Student: The site on this Bacillales restriction endonuclease mixes charged side chains, hydrophobic patches and exposed backbone. How does a small helical binder cover such a surface without stranding polar groups away from water?

The target sequence is: MKLITYNHHLGKQAIKDEIVQSLIDSLEAVEFKLKKGCARNLRQTIERLMQLQGWSGKIKIDKSRGITITSMKENIGLCLQTGNVGRFYADMLKLQTLYLNGKVDAGIYILPTKQAALIMGDNIANYDRFVEELDLYKKIITIPIHVIGIDI

The starting 67-residue minibinder is: MSEELREILRRYPYARIALVTFRRLARLRGLSPELKEIMKEYAIEDFGMPPEDAERFVELLEREVRA

Here is the predicted structure of the unmutated complex.
């Protein structure tokens, strides 16, 4: 896959190089054909790559609630978003909550670029908007985040 | 925390985020000239510090981590 990246509050710098590099290398090694309706297949492909790299299954943000993030590795929380644009606000809050509770030290966020999202469907969350919204909320969303955009 | 650092944080209150971030980066990567340059650019770009204030801020952050 072709990737672009962005660092919110020095995101990449707050993560062990091996964790970021092994994930990036795994994603770049796979060809994926973007098309309308591919969101489930894209999610399944990325989740399989992550499992092979030692990333966990879903992680609850609190033991008493059914609210989750996609995965975790070595106190790095990860959200994968291949769905609706509105969902990425919840993902910001989930990562921030885990950070404030000392459960994660930084986050990784994976979603399609604007151009990739346009191919995939209507109202798909996109990297370009997510980065703009992170900058808007940078005084509120203070967790370091490494953002990875899946490009065309 | 030194009184000079407290004064800078009064002028740039959101830069307290950088204190937390610097401690994490120092633990993961060690103190280096490269880390200090990264933190200076961060202070300028994200908190709006003039270059001279950013340089002093990073010096004070380094002292906090060494203490």
């Amino acid at each position: 896959m072709k990737l672009i990246t962005y660092n919110h509050h020095l995101g990449k710098q707050a993560i062990k190089d091996e964790i970021v590099q092994s994930l990036i290398d795994s994603l770049e090694a796979v060809e994926f054909k973007l098309k309308k309706g591919c969101a489930r297949n894209l999610r399944q492909t990325i989740e399989r790559l992550m499992q092979l790299q030692g990333w966990s299954g879903k992680i609850k943000i609190d033991k008493s609630r059914g609210i989750t993030i996609t995965s975790m590795k070595e106190n790095i929380g990860l959200c994968l978003q291949t769905g609706n644009v509105g969902r990425f606000y919840a993902d910001m809050l989930k990562l921030q909550t885990l950070y404030l509770n000392g459960k994660v030290d930084a986050g990784i966020y994976i979603l399609p670029t604007k151009q990739a999202a346009l191919i995939m469907g209507d109202n798909i969350a996109n990297y370009d908007r997510f980065v703009e919204e992170l900058d808007l909320y940078k005084k509120i969303i203070t967790i370091p985040i490494h953002v990875i955009g899946i490009d065309i | 925390m030194s009184e000079e650092l407290r004064e800078i944080l009064r002028r740039y209150p959101y830069a307290r985020i950088a204190l937390v971030t610097f401690r994490r980066l120092a633990r993961l990567r060690g103190l280096s000239p490269e880390l200090k340059e990264i933190m200076k650019e961060y202070a300028i770009e994200d908190f709006g510090m003039p270059p001279e204030d950013a340089e002093r801020f990073v010096e004070l952050l380094e002292r906090e981590v060494r203490a």

Tutor: It has to balance packing against polar pairing, here using its second and third helices. All structures and outcomes we discuss come from prediction, with no binding measured. Each variant mutates the running best and is compared with it.

Student: What happens with Y14D and I17H, both in binder helix 2?

Tutor: Predicted binding is reduced, so the starting design stays. Asp14 keeps the tyrosine's contact with target Lys139 and adds a salt bridge. However, His17 touches only target Thr142, where isoleucine also reached His9, and binder Thr21 loses target Leu10. Lost packing may outweigh the new charge pair.

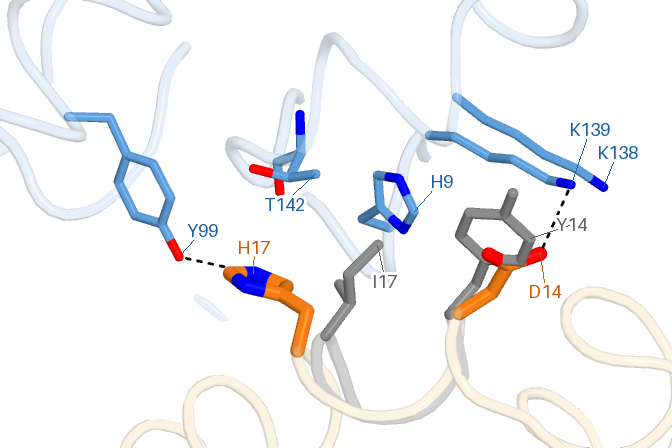
I17H and Y14D near target His9, Lys139 and Thr142, with old side chains in gray, new ones in orange and target residues in blue. The close-ups each come from a single predicted structure, whose polar contacts are dashed; a bond that most other predictions lack is treated as absent in the text.

Student: And Y14F together with Y42R in helix 3?

Tutor: This variant falls far behind in the prediction and is dropped. Tyr14 lay against target Lys139, while Tyr42 hydrogen-bonded to target His9 and rested on His9 and Leu10. The model cannot place the mutated binder reliably, so there are no new contacts to interpret.

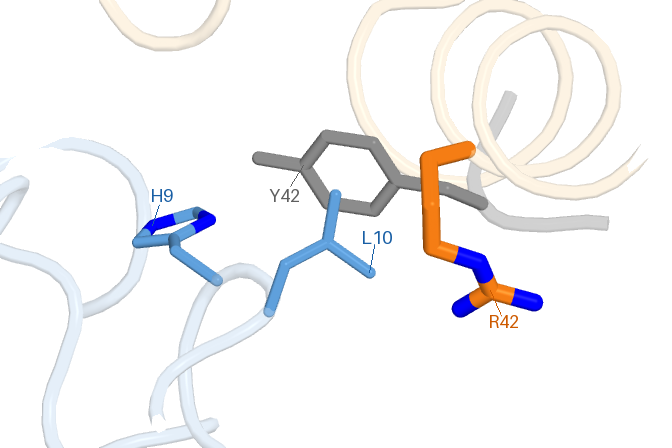
Y42R beside target His9 and Leu10.

Student: How do L25V and R29K fare, in helix 2?

Tutor: Computed binding goes up, giving a new running best. The smaller Val25 still covers target Gln13 and Ala14. Like arginine, Lys29 hydrogen-bonds to the backbone of target Lys12, Gln13 and Ile15 and pairs with Asp17, though a further hydrogen bond to Gln13 disappears. Elsewhere, binder Ile38 leaves target Leu10 and binder Asp46 approaches the like-charged target Asp135. The contacts don't explain the gain, although more compact side chains might seat the helix better.

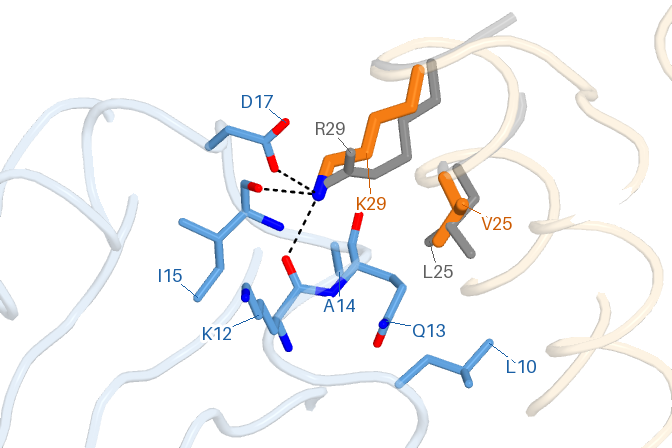
R29K and L25V near target Lys12, Gln13, Ala14, Ile15 and Asp17.

Student: What about T21I, on the same helix?

Tutor: It is favored by the calculation and carried forward. Threonine touched only target Leu10, whereas isoleucine reaches His9, Leu10 and Pro144. Replacing a hydroxyl with a larger hydrocarbon branch probably fills this largely nonpolar patch more completely.

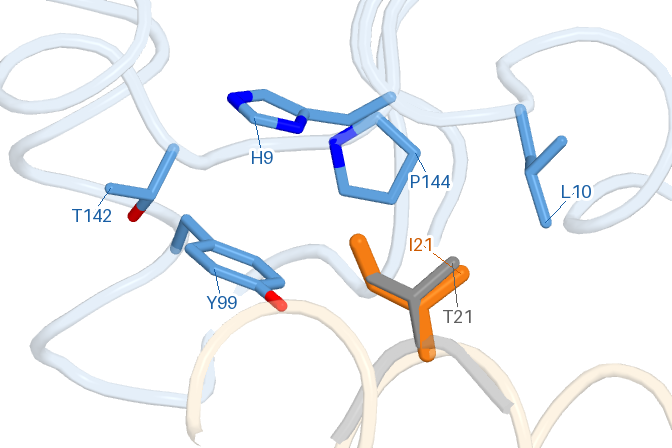
T21I among target His9, Leu10 and Pro144.

Student: Suppose V25T is combined with K29Q.

Tutor: Predicted binding is sharply reduced, and neither mutation is kept. Thr25 touches target Gln13 and Ala14, where valine had been touching just Gln13. Gln29 hydrogen-bonds to target Asp17 and the Gln13 backbone, but lacks lysine's salt bridge and its bonds to the Lys12 and Ile15 backbone. Losing that charge is a plausible cause, though the added hydroxyl at 25 could also cost something.

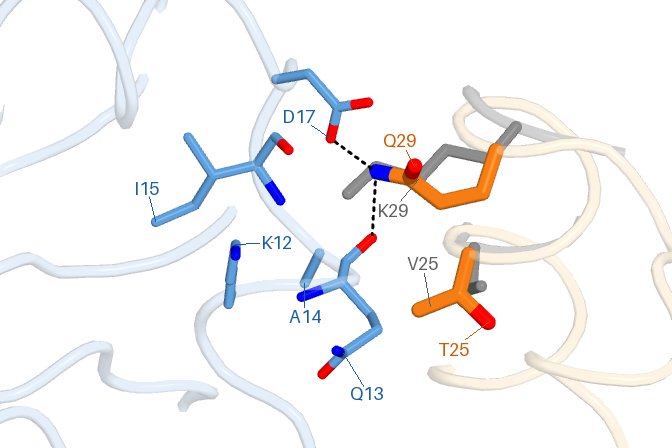
K29Q and V25T near target Lys12, Gln13, Ala14, Ile15 and Asp17.

Student: What do L28F and K29M do at that end of helix 2?

Tutor: They underperform badly in silico and are discarded. Phe28 extends leucine's contacts with target Ala14 and Ile15 to Lys16. Met29 still leans on target Gln13, but cannot supply lysine's backbone hydrogen bonds or pair with Asp17. The extra aromatic surface apparently doesn't compensate, and may carry its own penalty.

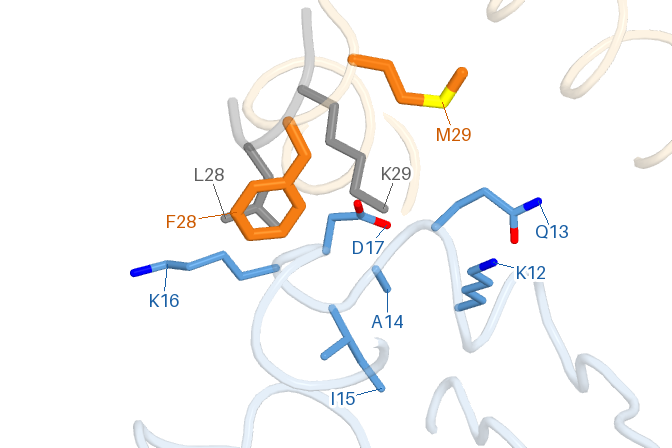
L28F and K29M along the target stretch from Lys12 to Asp17.

Student: How about R24K in helix 2 with Y42L in helix 3?

Tutor: Computed binding goes down steeply, so the running best stands. Lys24 keeps the salt bridge to target Asp105 and touches Tyr99, but loses arginine's packing and backbone hydrogen bond at Ala14. Leu42 retains target Leu10 while giving up His9 entirely. Binder Ile17 and Ile21 also lose contacts with that target loop. Preserving charge at one position and hydrophobicity at the other seems insufficient.

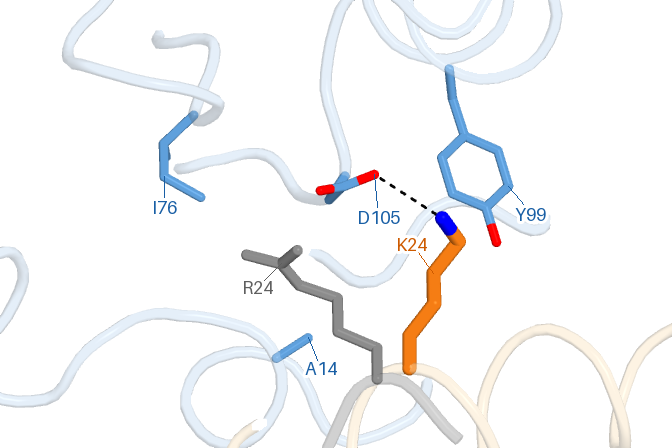
R24K near target Ala14, Tyr99 and Asp105.

Student: And L28F paired with Y42K?

Tutor: The pair is disfavored by the calculation and set aside. Phe28 again adds target Lys16, and Lys42 reproduces tyrosine's hydrogen bond to target His9 and its contacts with His9 and Leu10. Meanwhile binder Arg24 loses target Ala14, and binder Ile17 shifts from target His9 to Lys139. A flexible chain may substitute poorly for the ring at 42, or Phe28 may nudge helix 2.

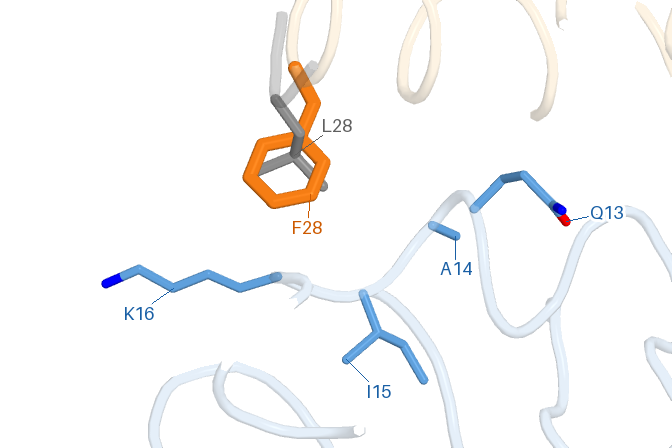
L28F beside target Ala14, Ile15 and Lys16.

Student: What does R24M do alone?

Tutor: Predicted binding is reduced, so Arg24 stays. Methionine still touches target Asp105, but the salt bridge goes, as do the packing and backbone hydrogen bond at Ala14. This single mutation suggests that arginine's charged, hydrogen-bonding tip contributes something a long nonpolar chain cannot.

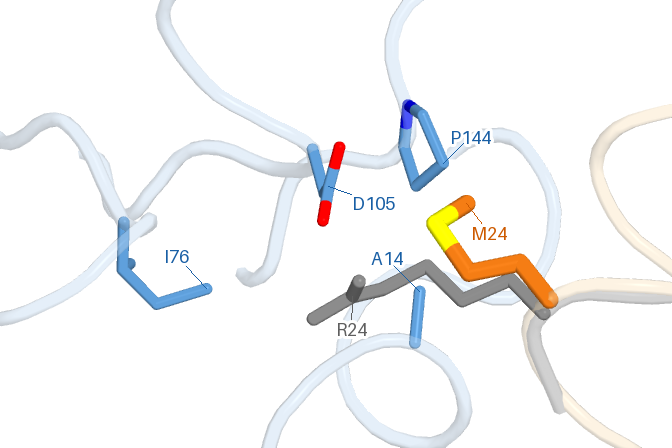
R24M near target Ala14 and Asp105.

Student: What happens with I17V and Y42F?

Tutor: This variant comes out far behind in the prediction and isn't retained. Val17 keeps target Thr142 but no longer reaches His9. Phe42 still rests on target His9 and Leu10, but has no hydroxyl for the hydrogen bond. Both small deletions loosen the hold on His9, which may explain the large effect, though their shares can't be separated.

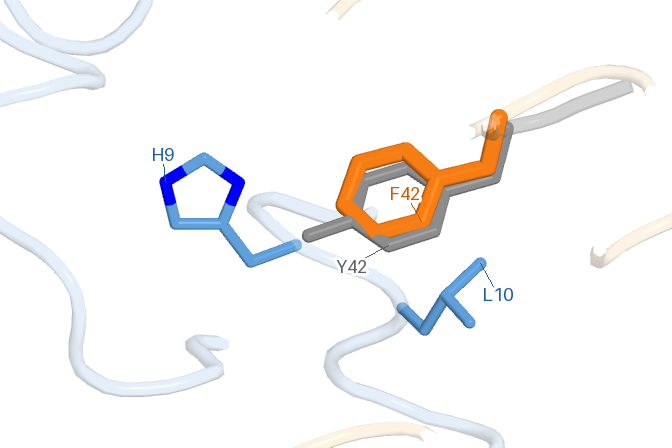
Y42F beside target His9 and Leu10.

Student: What about Y14D with A43L in helix 3?

Tutor: It outperforms the running best in silico and takes its place. Asp14 again adds a salt bridge to the contact with target Lys139, while neither alanine nor leucine at 43 makes lasting target contact. Binder Arg24 loses its packing on target Ala14, and binder Asp46 its salt bridge to target Lys138. The new charge pair may help now that Ile17 is intact, but Leu43 could also act within the binder.

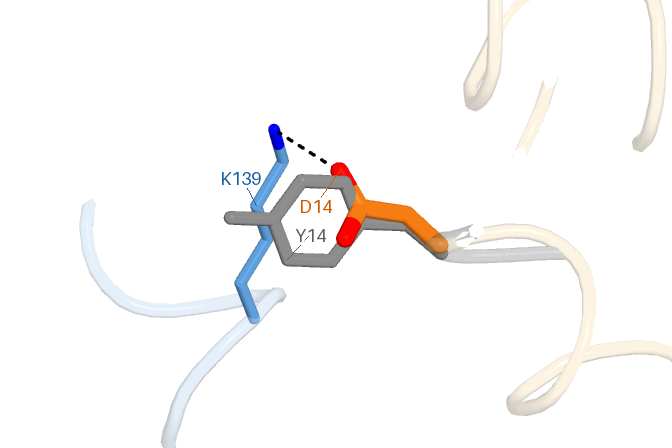
Y14D beside target Lys139.

Student: How does F22M fare, in helix 2?

Tutor: Predicted binding is improved, and Met22 joins the running best. Phenylalanine lay against target Leu10, which methionine only grazes. Binder Asp46 regains its salt bridge to target Lys138, albeit near Asp135, and binder Ile17 loses target His9. These mixed changes offer no clear explanation; perhaps a flexible side chain lets the helices settle differently.

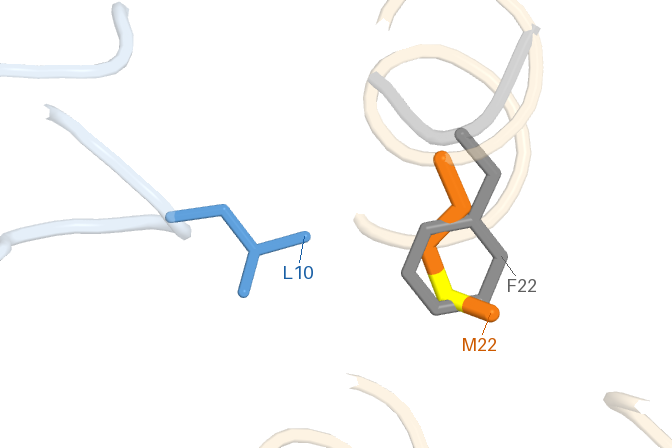
F22M near target Leu10.

Student: And the charge reversals E45K in helix 3 and E55R in helix 4?

Tutor: Predicted binding is essentially unchanged, and both glutamates stay. Position 45 only brushes target Lys138 with either side chain, and position 55 has no persistent target contact before or after. Both charges probably face mostly water.

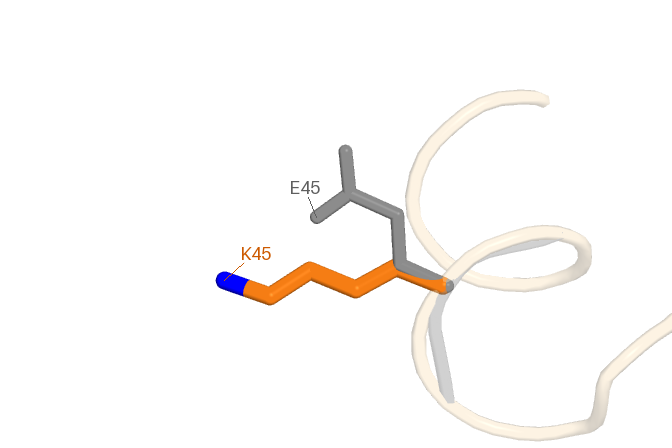
E45K, with no target residue close enough to be drawn.

Student: What about the reversal K29E?

Tutor: Computed binding goes down, so Lys29 remains. Glutamate still touches target Gln13, but loses the Asp17 salt bridge and the hydrogen bonds to the Lys12, Gln13 and Ile15 backbone. Backbone carbonyls and a carboxylate suit a positively charged donor. That would fit the glutamine and methionine variants too, although each of those carried a second mutation.

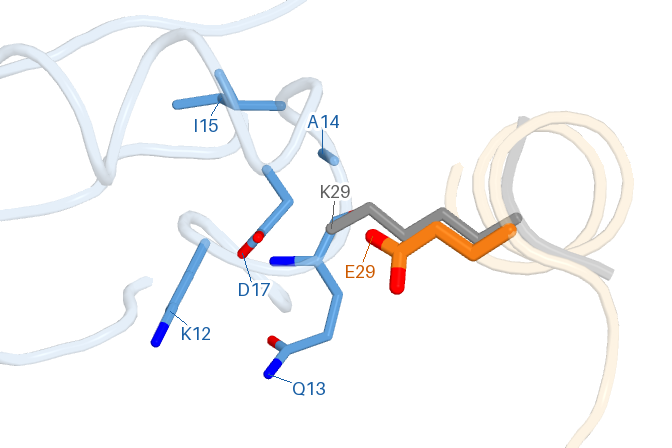
K29E near target Lys12, Gln13, Ile15 and Asp17.

Student: What if V25L restores the original leucine?

Tutor: It is strongly disfavored by the calculation, and valine is kept. Leu25 adds target Leu10 to valine's contacts with Gln13 and Ala14. However, binder Leu28 loses target Ala14 and Ile15, and binder Lys29 loses its bond to the target Lys12 backbone. The larger residue seems to prop this end of the helix away, which suggests that L25V contributed to the earlier gain.

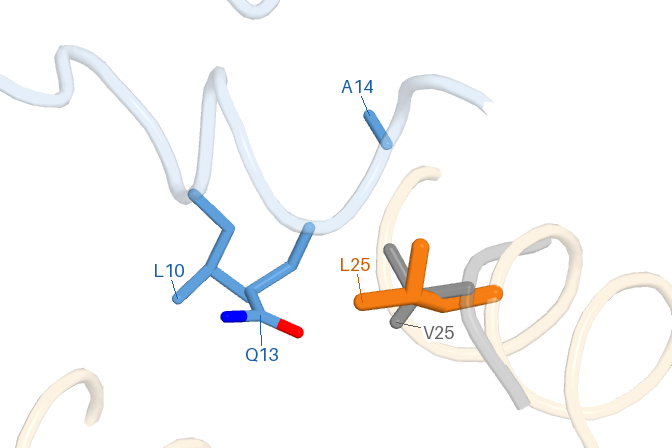
V25L near target Leu10, Gln13 and Ala14.

Student: And L35G, in helix 3?

Tutor: Computed binding stays about level, and the mutation isn't adopted. Leucine touched target Gln13, while glycine makes no consistent contact. That contact therefore looks dispensable, though glycine generally does a helix no favors.

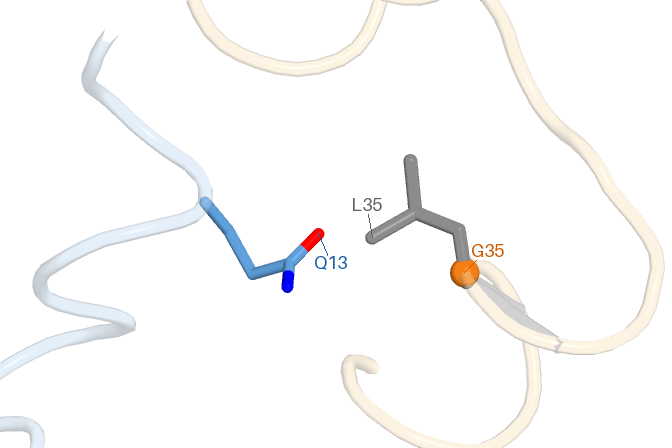
L35G near target Gln13.

Student: Which design is best overall?

Tutor: The one carrying Y14D, T21I, F22M, L25V, R29K and A43L. It comes out far ahead of the start in the prediction, with a confidently modelled interface.

Its sequence is: MSEELREILRRYPDARIALVIMRRVARLKGLSPELKEIMKEYLIEDFGMPPEDAERFVELLEREVRA

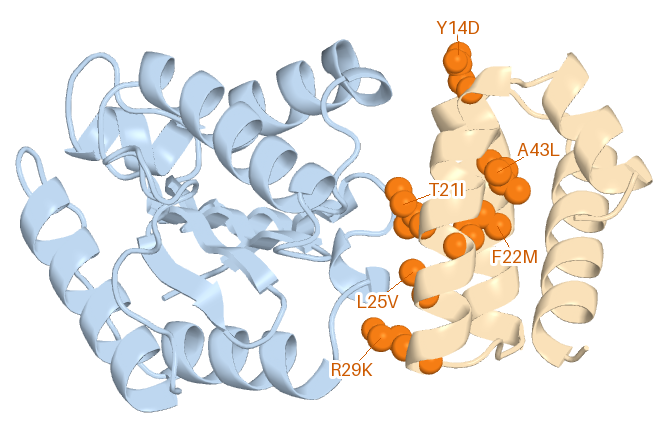
The final complex, with the target in pale blue, the binder in pale orange and side chains that differ from the start as orange spheres.

Student: So what does this target want from a binder?

Tutor: The predictions favor a closely fitted hydrophobic face on helix 2, bordered by matched charges. Binder Ile21 covers target His9, Leu10 and Pro144, a compact Val25 sits against Gln13 and Ala14, and Leu28 lies along Ala14 to Lys16. Flexible methionine is preferred to phenylalanine at 22.

For charges, they favor binder Lys29 at the target's exposed backbone and Asp17, and binder Arg24 at target Asp105. Binder Asp14 and Asp46 pair with target Lys139 and Lys138, though their individual value is untested. Binder Ile17, by target Thr142, and Tyr42, offering His9 both a ring and a hydroxyl, also look worth keeping, although they were only ever changed alongside other residues.

The calculations argue against extra bulk at 25, removing the positive charge at 24 or 29, and giving up the hydrogen bond to target His9. Positions 35, 45 and 55 appear tolerant. An added contact is no bargain if it displaces the neighbors that hold the helix against the target.